# Walking a Three-Helix Face Across a Bacterial Regulator

The target is the putative HTH-type transcriptional regulator YybR from Actinomycetes; the sequence used may be only one domain of it. Proteins of this kind bind DNA to control transcription. Everything below, structures and outcomes alike, was computed; nothing was measured in an assay.

Target sequence: MLVLAALTESDYRFNALRRRVDGVSERMLAQTLQTLERDGLIVRTVLETIPPKVEYSLTPLGREVGSRLTDLIELIEGSMPAVLEARAEHDAR

Starting design, a minibinder of 84 residues: SEDERVRRHAEAALEFFEEIREESGVSPARAASIVAAVMAELLGSPRLLRRIARELRREDPEFGRLFERNIRELLRDDDDDDDD

Here is the predicted structure of the unmutated complex.
């Protein structure tokens, strides 16, 4: 699952987002969020400083890009060989 | 084949790039950064991403160069200096 796709569902704090995007390392998630924020797709909001509470949410641009992700995912997943090829062969019977 | 898969991924990236630019009006540089980040997360393979970047440089040199630069940044190339 992509970070942008998860944020289309709801806003997330970092650890909740890491659990939602299964299999991503803390470092990789932090790097991805930094890039998306720099590009204007997400906003990082500091809700409290002590204890620190930070929430990530989509900008209008991020929501627009997120709405297009389904088509891209279908194109990429259509080329994933192990699962999709097995299913295609089964259905063709 | 992997070559055909690389071409399909490159075509998908280019289509997504054009769609973002048309609908969102962002600069080519920002659109390329977005596409690179999304593709990197989707594929999770530095080798595949570099092959896609090479294919894109052949098909659309401007986008391909921007895509390649952003992939290099995301993969944390040991050389942090700008080469602009």
């Amino acid at each position: 699952m992509l970070v942008l796709a998860a944020l289309t569902e709801s806003d997330y704090r970092f650890n909740a987002l890491r659990r939602r995007v299964d299999g991503v390392s803390e470092r990789m998630l932090a790097q991805t969020l930094q890039t998306l924020e720099r590009d204007g797709l997400i906003v990082r909001t500091v809700l409290e400083t002590i204890p620190p509470k930070v929430e990530y949410s989509l900008t209008p641009l991020g929501r627009e890009v997120g709405s297009r992700l389904t088509d891209l995912i279908e194109l990429i997943e259509g080329s994933m060989p192990a699962v999709l090829e097995a299913r295609a062969e089964h259905d063709a019977r | 084949s992997e070559d055909e898969r690389v071409r399909r991924h490159a075509e998908a990236a280019l289509e997504f790039f054009e769609e973002i630019r048309e609908e969102s009006g962002v600069s080519p540089a920002r659109a390329a950064s977005i596409v690179a980040a999304v593709m990197a997360e989707l594929l999770g393979s530095p080798r595949l991403l570099r092959r896609i970047a090479r294919e894109l440089r052949r098909e659309d040199p401007e986008f391909g160069r921007l895509f390649e630069r952003n992939i290099r940044e995301l993969l944390r190339d040991d050389d942090d200096d700008d080469d602009d």

The starting design lay against the target mainly through its helices 1 and 2, with helix 4 adding a contact at the edge. On helix 1, the binder's His9, Ala12, Phe16 and Ile20 packed along a target helix that includes Val65, Leu69, Leu72, Leu75 and Ile76. Farther along, the binder's Glu19 and Glu23 formed salt bridges with the target's Arg68, though Glu23 also sat near the like-charged Glu64, and Ser24 hydrogen-bonded to Glu64. In the loop that follows, Val26 touched Leu61.

On helix 2, Ser33 hydrogen-bonded to the target's Asp39, while Ile34, Val38, Met39 and Leu42 supplied greasy contacts. Glu41 packed on Leu2 and Val3, and its side chain hydrogen-bonded to the backbone of Val3. On helix 4, the backbone of Leu74 hydrogen-bonded to Gln31. Each round below changed the running best, which at first was this design.

## Round 1: E23K/V38F/E41I

This round put lysine at position 23 on helix 1, and phenylalanine and isoleucine at positions 38 and 41 on helix 2. The triple mutant is expected to be a far weaker binder, so the running best stayed as it was. Before the change, Glu23 paired with the target's Arg68, Val38 packed on Leu69, and Glu41 held the backbone of Val3. The mutant could not be placed on the target with confidence, so its new contacts cannot be read. One plausible factor is charge, since Lys23 would repel Arg68 where Glu23 attracted it, but the three mutations cannot be separated.

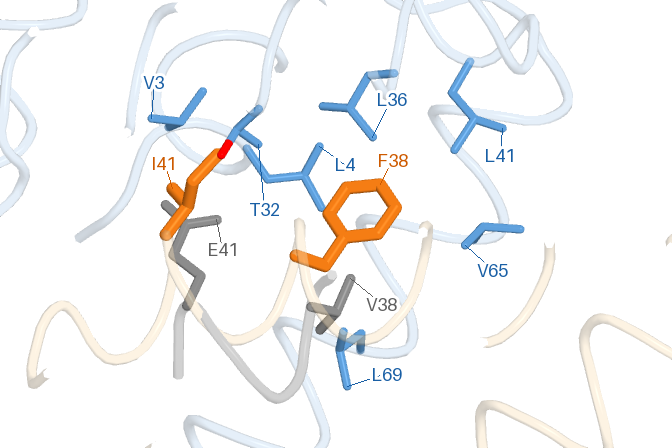
Close-up of V38F and E41I, with the old side chains in gray, the new ones in orange and the target's Val3, Leu4, Thr32, Leu36, Leu41, Val65 and Leu69 in blue. Dashes in these pictures mark polar contacts in a single prediction; the description keeps to bonds found in a majority of the models.

## Round 2: V26L/A37V

Here two small hydrophobic residues grew: Val26 in the loop after helix 1, and Ala37 on helix 2. The pair is favored by the calculation, and both mutations were carried forward. Leu26 kept the packing on the target's Leu61 that Val26 already had. Ala37 had only grazed Thr35 and Leu36, whereas Val37 packed on Thr32. The extra bulk probably filled space at the interface better, though the round does not show which mutation mattered more.

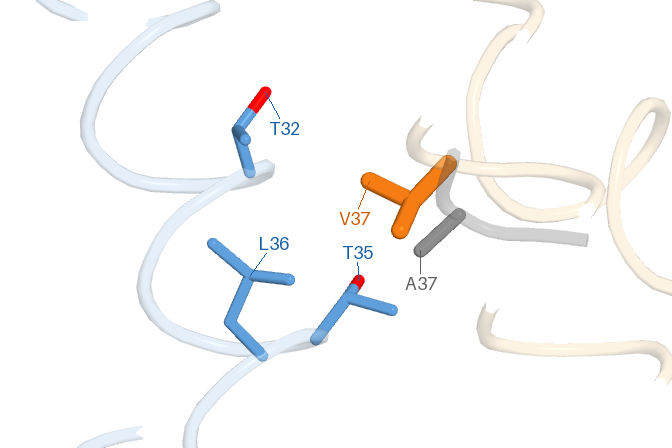
Close-up of A37V beside the target's Thr32, Thr35 and Leu36.

## Round 3: E73R

This mutation reversed the charge of a helix 4 residue near the target's Arg38. It is expected to leave affinity about unchanged, and it was not kept. The backbone of Glu73 had hydrogen-bonded to Gln31; that contact disappeared, and Arg73 sat close to the like-charged Arg38. Elsewhere, the side chain of the binder's Arg8 gained a hydrogen bond to the backbone of Ser79. The gain and the losses may have roughly offset each other.

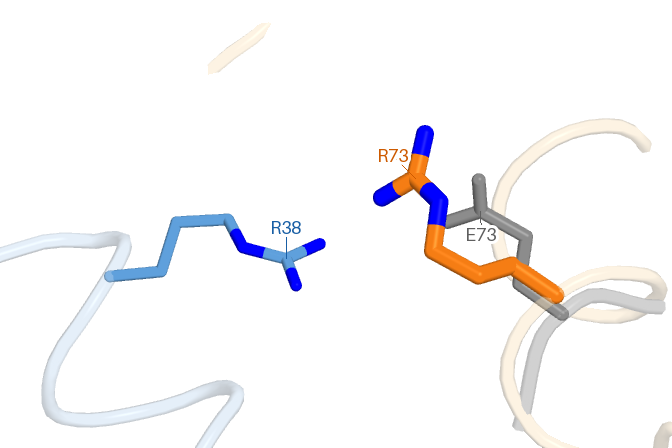
Close-up of E73R beside the target's Arg38.

## Round 4: L75F

Next, the leucine at position 75 on helix 4 became phenylalanine. The mutation is expected to enhance affinity, and it joined the running best. Leu75 had no steady contact with the target, but Phe75 packed on Met28. Nearby, Glu73 now formed a salt bridge with Arg38, and Asp77 formed one with Arg27, while Ser24 lost its hydrogen bond to Glu64. Because this was a single mutation, the predicted gain belongs to it, probably because the larger aromatic side chain could reach a hydrophobic partner.

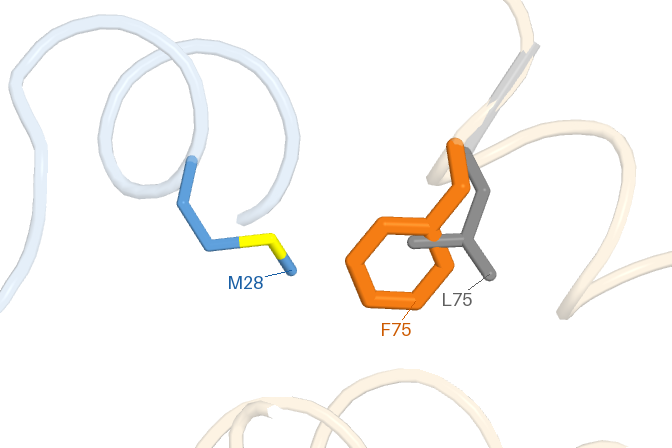
Close-up of L75F beside the target's Met28.

## Round 5: L74S

The neighboring leucine, also on helix 4, was replaced by the small, polar serine. This version is disfavored by the calculation, and Leu74 stayed. Leu74 had packed on the target's Gln31; Ser74 kept only a backbone hydrogen bond to that residue. Ser24 regained its hydrogen bond to Glu64, but that did not rescue the design. The likely cost was the loss of leucine's bulk.

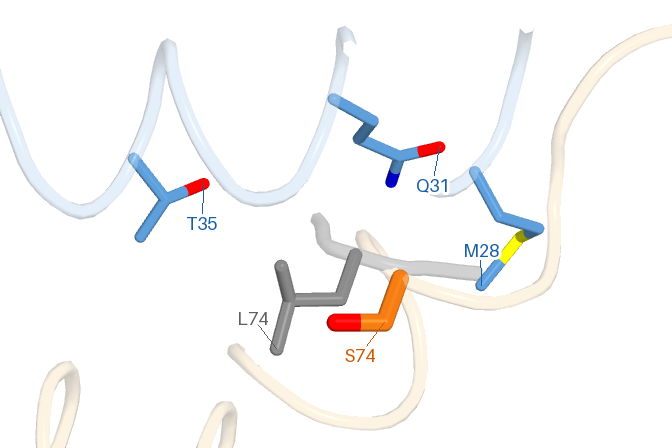
Close-up of L74S beside the target's Met28, Gln31 and Thr35.

## Round 6: F16V/L42E/L43V

Three hydrophobic positions changed together: Phe16 on helix 1, and Leu42 and Leu43 on helix 2. The combination is expected to reduce affinity sharply, and none of it was kept. Val16 still touched Leu69 and Leu72 but lost Arg68. Leu42 had packed on Leu2, Leu72 and Ile76, whereas Glu42 lay against Ile73 and Glu77, close to the latter's like charge. Val43 lost Leu43's contact with Ile76. Putting an acid among greasy residues and beside another acid is a likely problem, but the two valines may also have contributed.

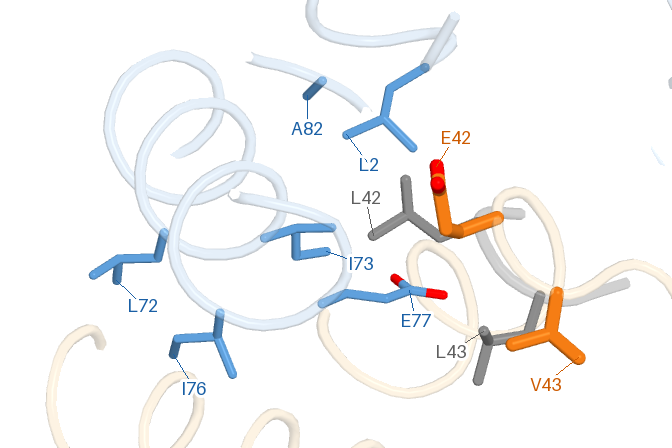
Close-up of L42E and L43V beside the target's Leu2, Leu72, Ile73, Ile76, Glu77 and Ala82.

## Round 7: E23D

This mutation shortened the acid at position 23, near the end of helix 1, without changing its charge. The calculation sees no real difference, and Glu23 was retained. Both Glu23 and Asp23 packed on the target's Arg68 and formed a salt bridge with it. Ser24 also hydrogen-bonded to Glu64 in the mutant. Keeping the negative charge probably explains why the swap was tolerated.

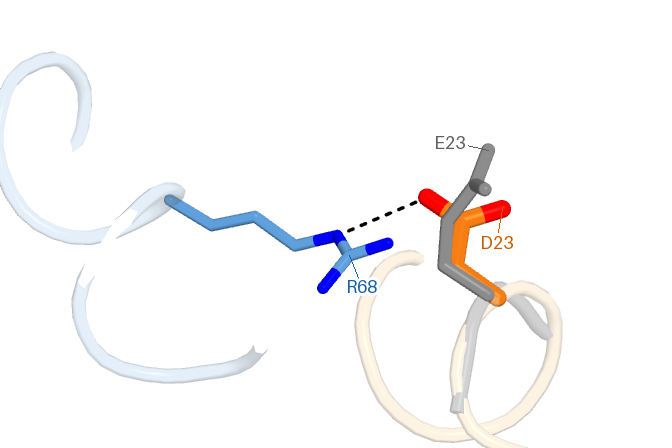
Close-up of E23D beside the target's Arg68.

## Round 8: E15L/E23D/E73R

Two familiar mutations returned alongside E15L, which placed a leucine on helix 1. Together they are predicted to bind about as well as the running best, which did not change. Residue 15 made only glancing contact with the target's Leu75, as glutamate or as leucine. Asp23 kept the salt bridge with Arg68. Arg73 gave up Glu73's salt bridge with Arg38 and faced a like charge instead, yet no net penalty appeared. The contacts do not explain why.

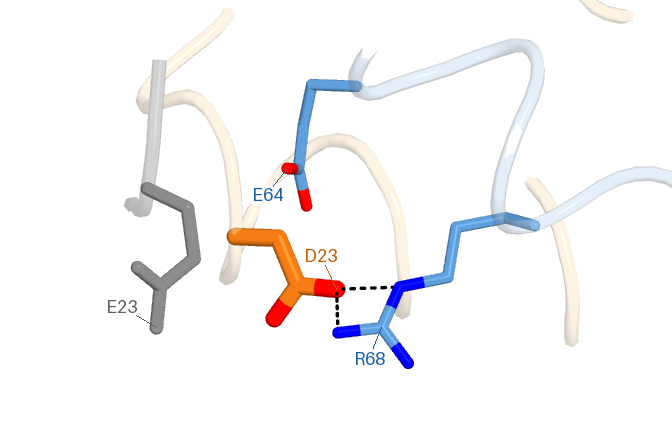
Close-up of E23D beside the target's Glu64 and Arg68.

## Round 9: D3E/S24L/E73R

This round combined a conservative swap at position 3 on helix 1, a leucine at position 24 near that helix's end, and arginine at position 73 on helix 4. The trio is expected to be a stronger binder, and all three mutations were carried forward. Residue 3 had no steady target contact before or after. Ser24 had merely brushed Leu61, Glu64 and Val65, while Leu24 packed on all three and on Arg68. Arg73 packed on Arg38 despite their like charges. The added hydrophobic contact at position 24 is the most plausible source of the gain, especially as E73R had looked neutral earlier, but S24L was never tested alone.

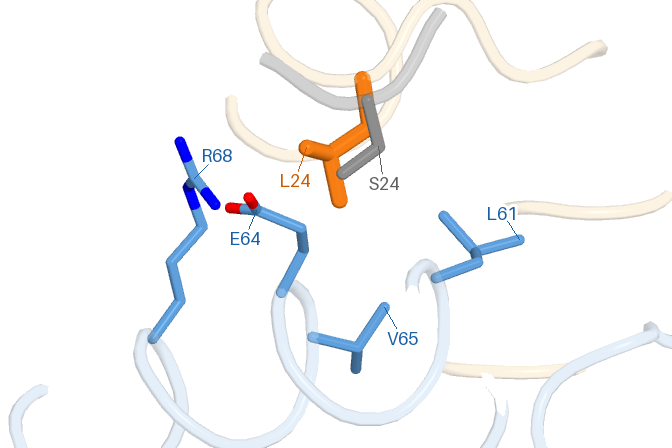
Close-up of S24L beside the target's Leu61, Glu64, Val65 and Arg68.

## Round 10: E19I/E23D/P46Y

Here helix 1 received isoleucine at position 19 and aspartate at 23, while Pro46 on helix 3 became tyrosine. The combination is expected to be a weaker binder, so the running best held. Glu19 had formed a salt bridge with the target's Arg68; Ile19 could only pack on it. Asp23 kept its own salt bridge, and residue 46 had no steady target contact in either form. Leu24 also lost Arg68, and Met39 lost Leu72 and Ile76. Losing a charge partner for Arg68 may have hurt, although the mutations were not separated.

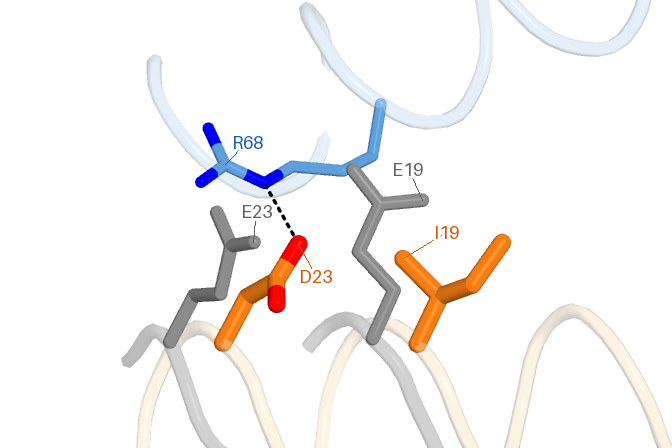
Close-up of E19I and E23D beside the target's Arg68.

## Round 11: E19I/L42R/R76G

Isoleucine was tried again at position 19, now with arginine at position 42 on helix 2 and glycine at position 76 in the loop after helix 4. The calculation disfavors this trio, and it was dropped. Ile19 had no steady target contact. Arg42 gained a salt bridge with the target's Glu77 but gave up Leu42's packing on Leu2 and Leu72. Residue 76 touched nothing steadily in either form. The new salt bridge evidently did not make up for the combined losses, which probably include the greasy contacts of Leu42.

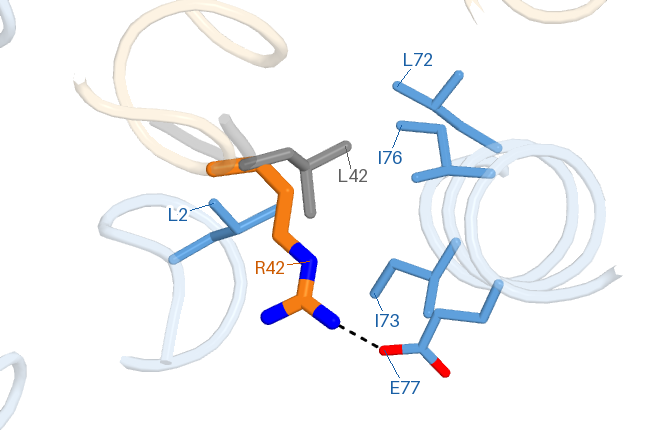
Close-up of L42R beside the target's Leu2, Leu72, Ile73, Ile76 and Glu77.

## Round 12: V37I/L42F/L74G

Two helix 2 side chains grew, at positions 37 and 42, while Leu74 on helix 4 was cut back to glycine. Affinity is expected to fall steeply, and the running best was unchanged. Ile37 kept Val37's packing on Thr32 and Thr35. Phe42 still touched Leu2 but exchanged Leu72 for Ile73, Ile76 and Glu77. Gly74 lost the side-chain packing on Gln31, leaving a backbone hydrogen bond. The loss at position 74 fits the earlier serine result, but Phe42's bulk may also have been harmful.

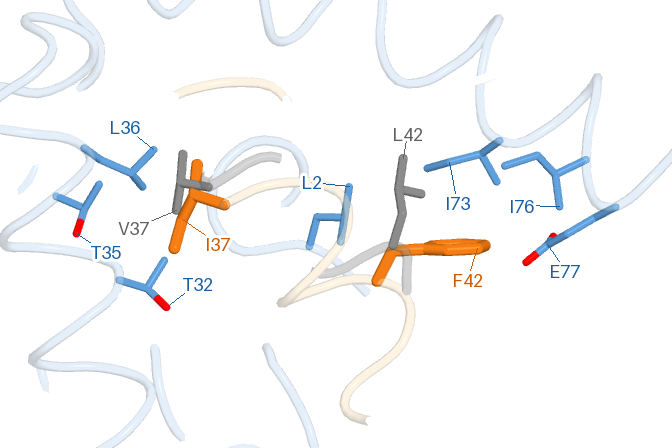
Close-up of V37I and L42F beside the target's Leu2, Thr32, Thr35, Leu36, Ile73, Ile76 and Glu77.

## Round 13: R69A/D77V

This pair removed a charge from helix 4 at position 69 and another from the loop after it at position 77. Predicted binding is about level with the running best, and neither mutation was adopted. Residue 69 had no steady target contact as arginine or alanine. Asp77 had packed on the target's Arg27, a contact Val77 did not keep. That contact probably contributed little.

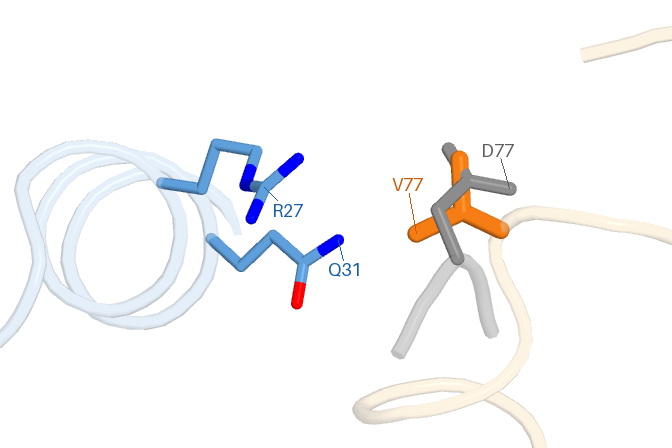
Close-up of D77V beside the target's Arg27 and Gln31.

## Round 14: E11G/E15L/E23D

All three of these mutations fell on helix 1, with glycine new at position 11. The calculation rates the result as roughly equal to the running best, which stayed in place. Residue 11 made no steady target contact, and residue 15 again only skimmed Leu75. Asp23 preserved the salt bridge with Arg68. The interface hardly changed at these positions, which fits the flat outcome.

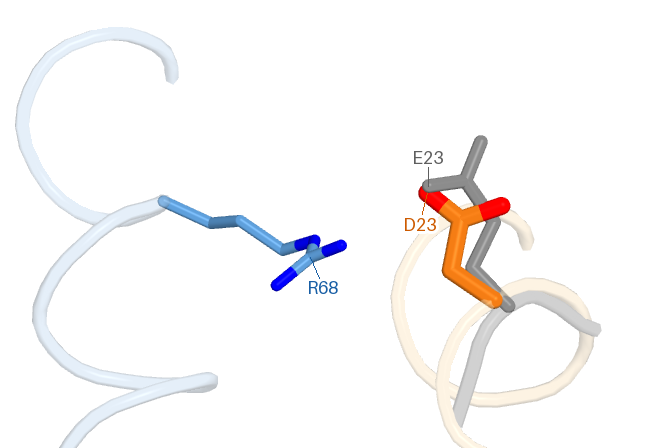
Close-up of E23D beside the target's Arg68.

## Round 15: R8L

A single mutation replaced the arginine at position 8, near the start of helix 1, with leucine. It is expected to make little difference to affinity, and Arg8 remained. Arg8 had made slight contact with the target's Ser79, and Leu8 made equally slight contact with Leu75. With so little at stake on either side, a neutral result is unsurprising.

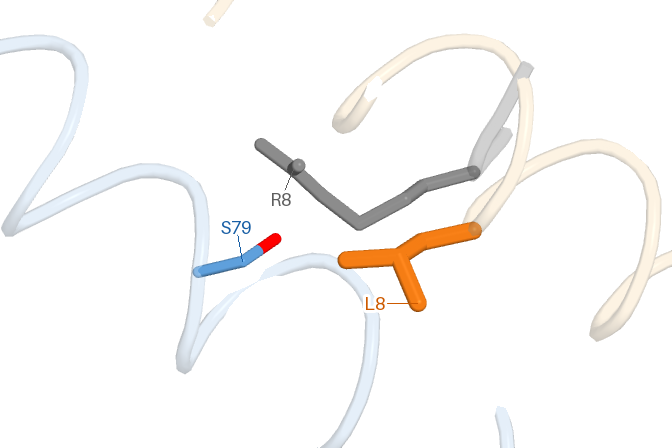
Close-up of R8L beside the target's Ser79.

## Round 16: L24F/R30F

The last round placed phenylalanine at position 24 on helix 1 and at position 30 on helix 2. The double mutant is expected to be a much weaker binder, and it was not kept. Leu24 had packed on Leu61, Glu64, Val65 and Arg68, and Arg30 on Asp39. No trustworthy placement of the mutant emerged, so its contacts cannot be compared. Phe30 could not replace arginine's charge opposite Asp39, and Phe24 may have been too large, but the two effects remain tangled.

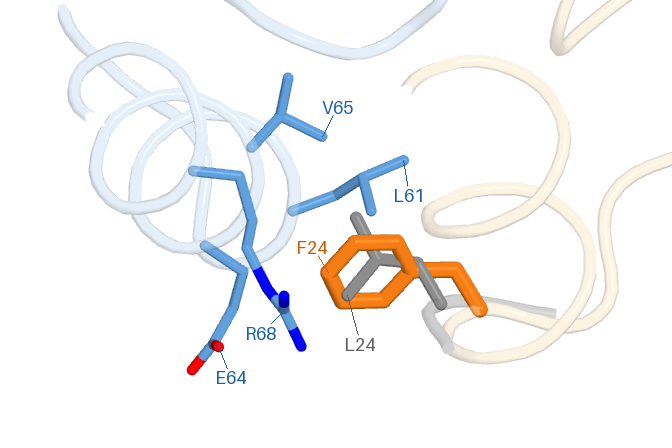
Close-up of L24F beside the target's Leu61, Glu64, Val65 and Arg68.

## The final design

The overall best was the design from round 9, carrying D3E, S24L, V26L, A37V, E73R and L75F. It is predicted to bind far more strongly than the starting design, with a confidently modelled interface.

Final design: SEEERVRRHAEAALEFFEEIREELGLSPARAASIVAVVMAELLGSPRLLRRIARELRREDPEFGRLFERNIRRLFRDDDDDDDD

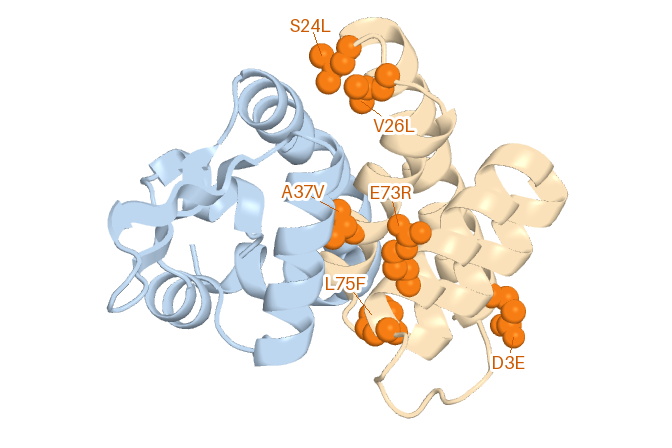
The whole final complex, with the target in pale blue, the binder in pale orange and the side chains that differ from the start as orange spheres.

## What this target wants from a binder

The predictions favor a hydrophobic stripe along helices 1 and 2, facing the target's Leu61, Val65, Leu69, Leu72 and Ile76. Position 42 seems to need leucine: glutamate, arginine and phenylalanine all appeared in weaker combinations, though never alone. Leucine at 24 and valine at 37 each arrived in a favored combination. Larger side chains there, Phe24 and Ile37, appeared only in disfavored ones, so extra bulk is a risk rather than a proven fault.

Around the target's Arg68, acids suit the binder. Position 23 accepted glutamate or aspartate, while lysine occurred only in a failed triple mutant. Glu19 is worth keeping, since isoleucine there featured in two weaker combinations. Glu41 and Arg30, which meet Val3 and Asp39, are also sensible to retain, with the same caution about combined mutations.

On helix 4, the clearest evidence comes from single mutations: phenylalanine at 75, against Met28, is favored, and shrinking Leu74 to serine is disfavored. Position 73 tolerated either charge, despite the nearby Arg38. Positions 8, 11, 15, 69 and 77 had little predicted influence in the changes tried, which leaves them freer for other design needs.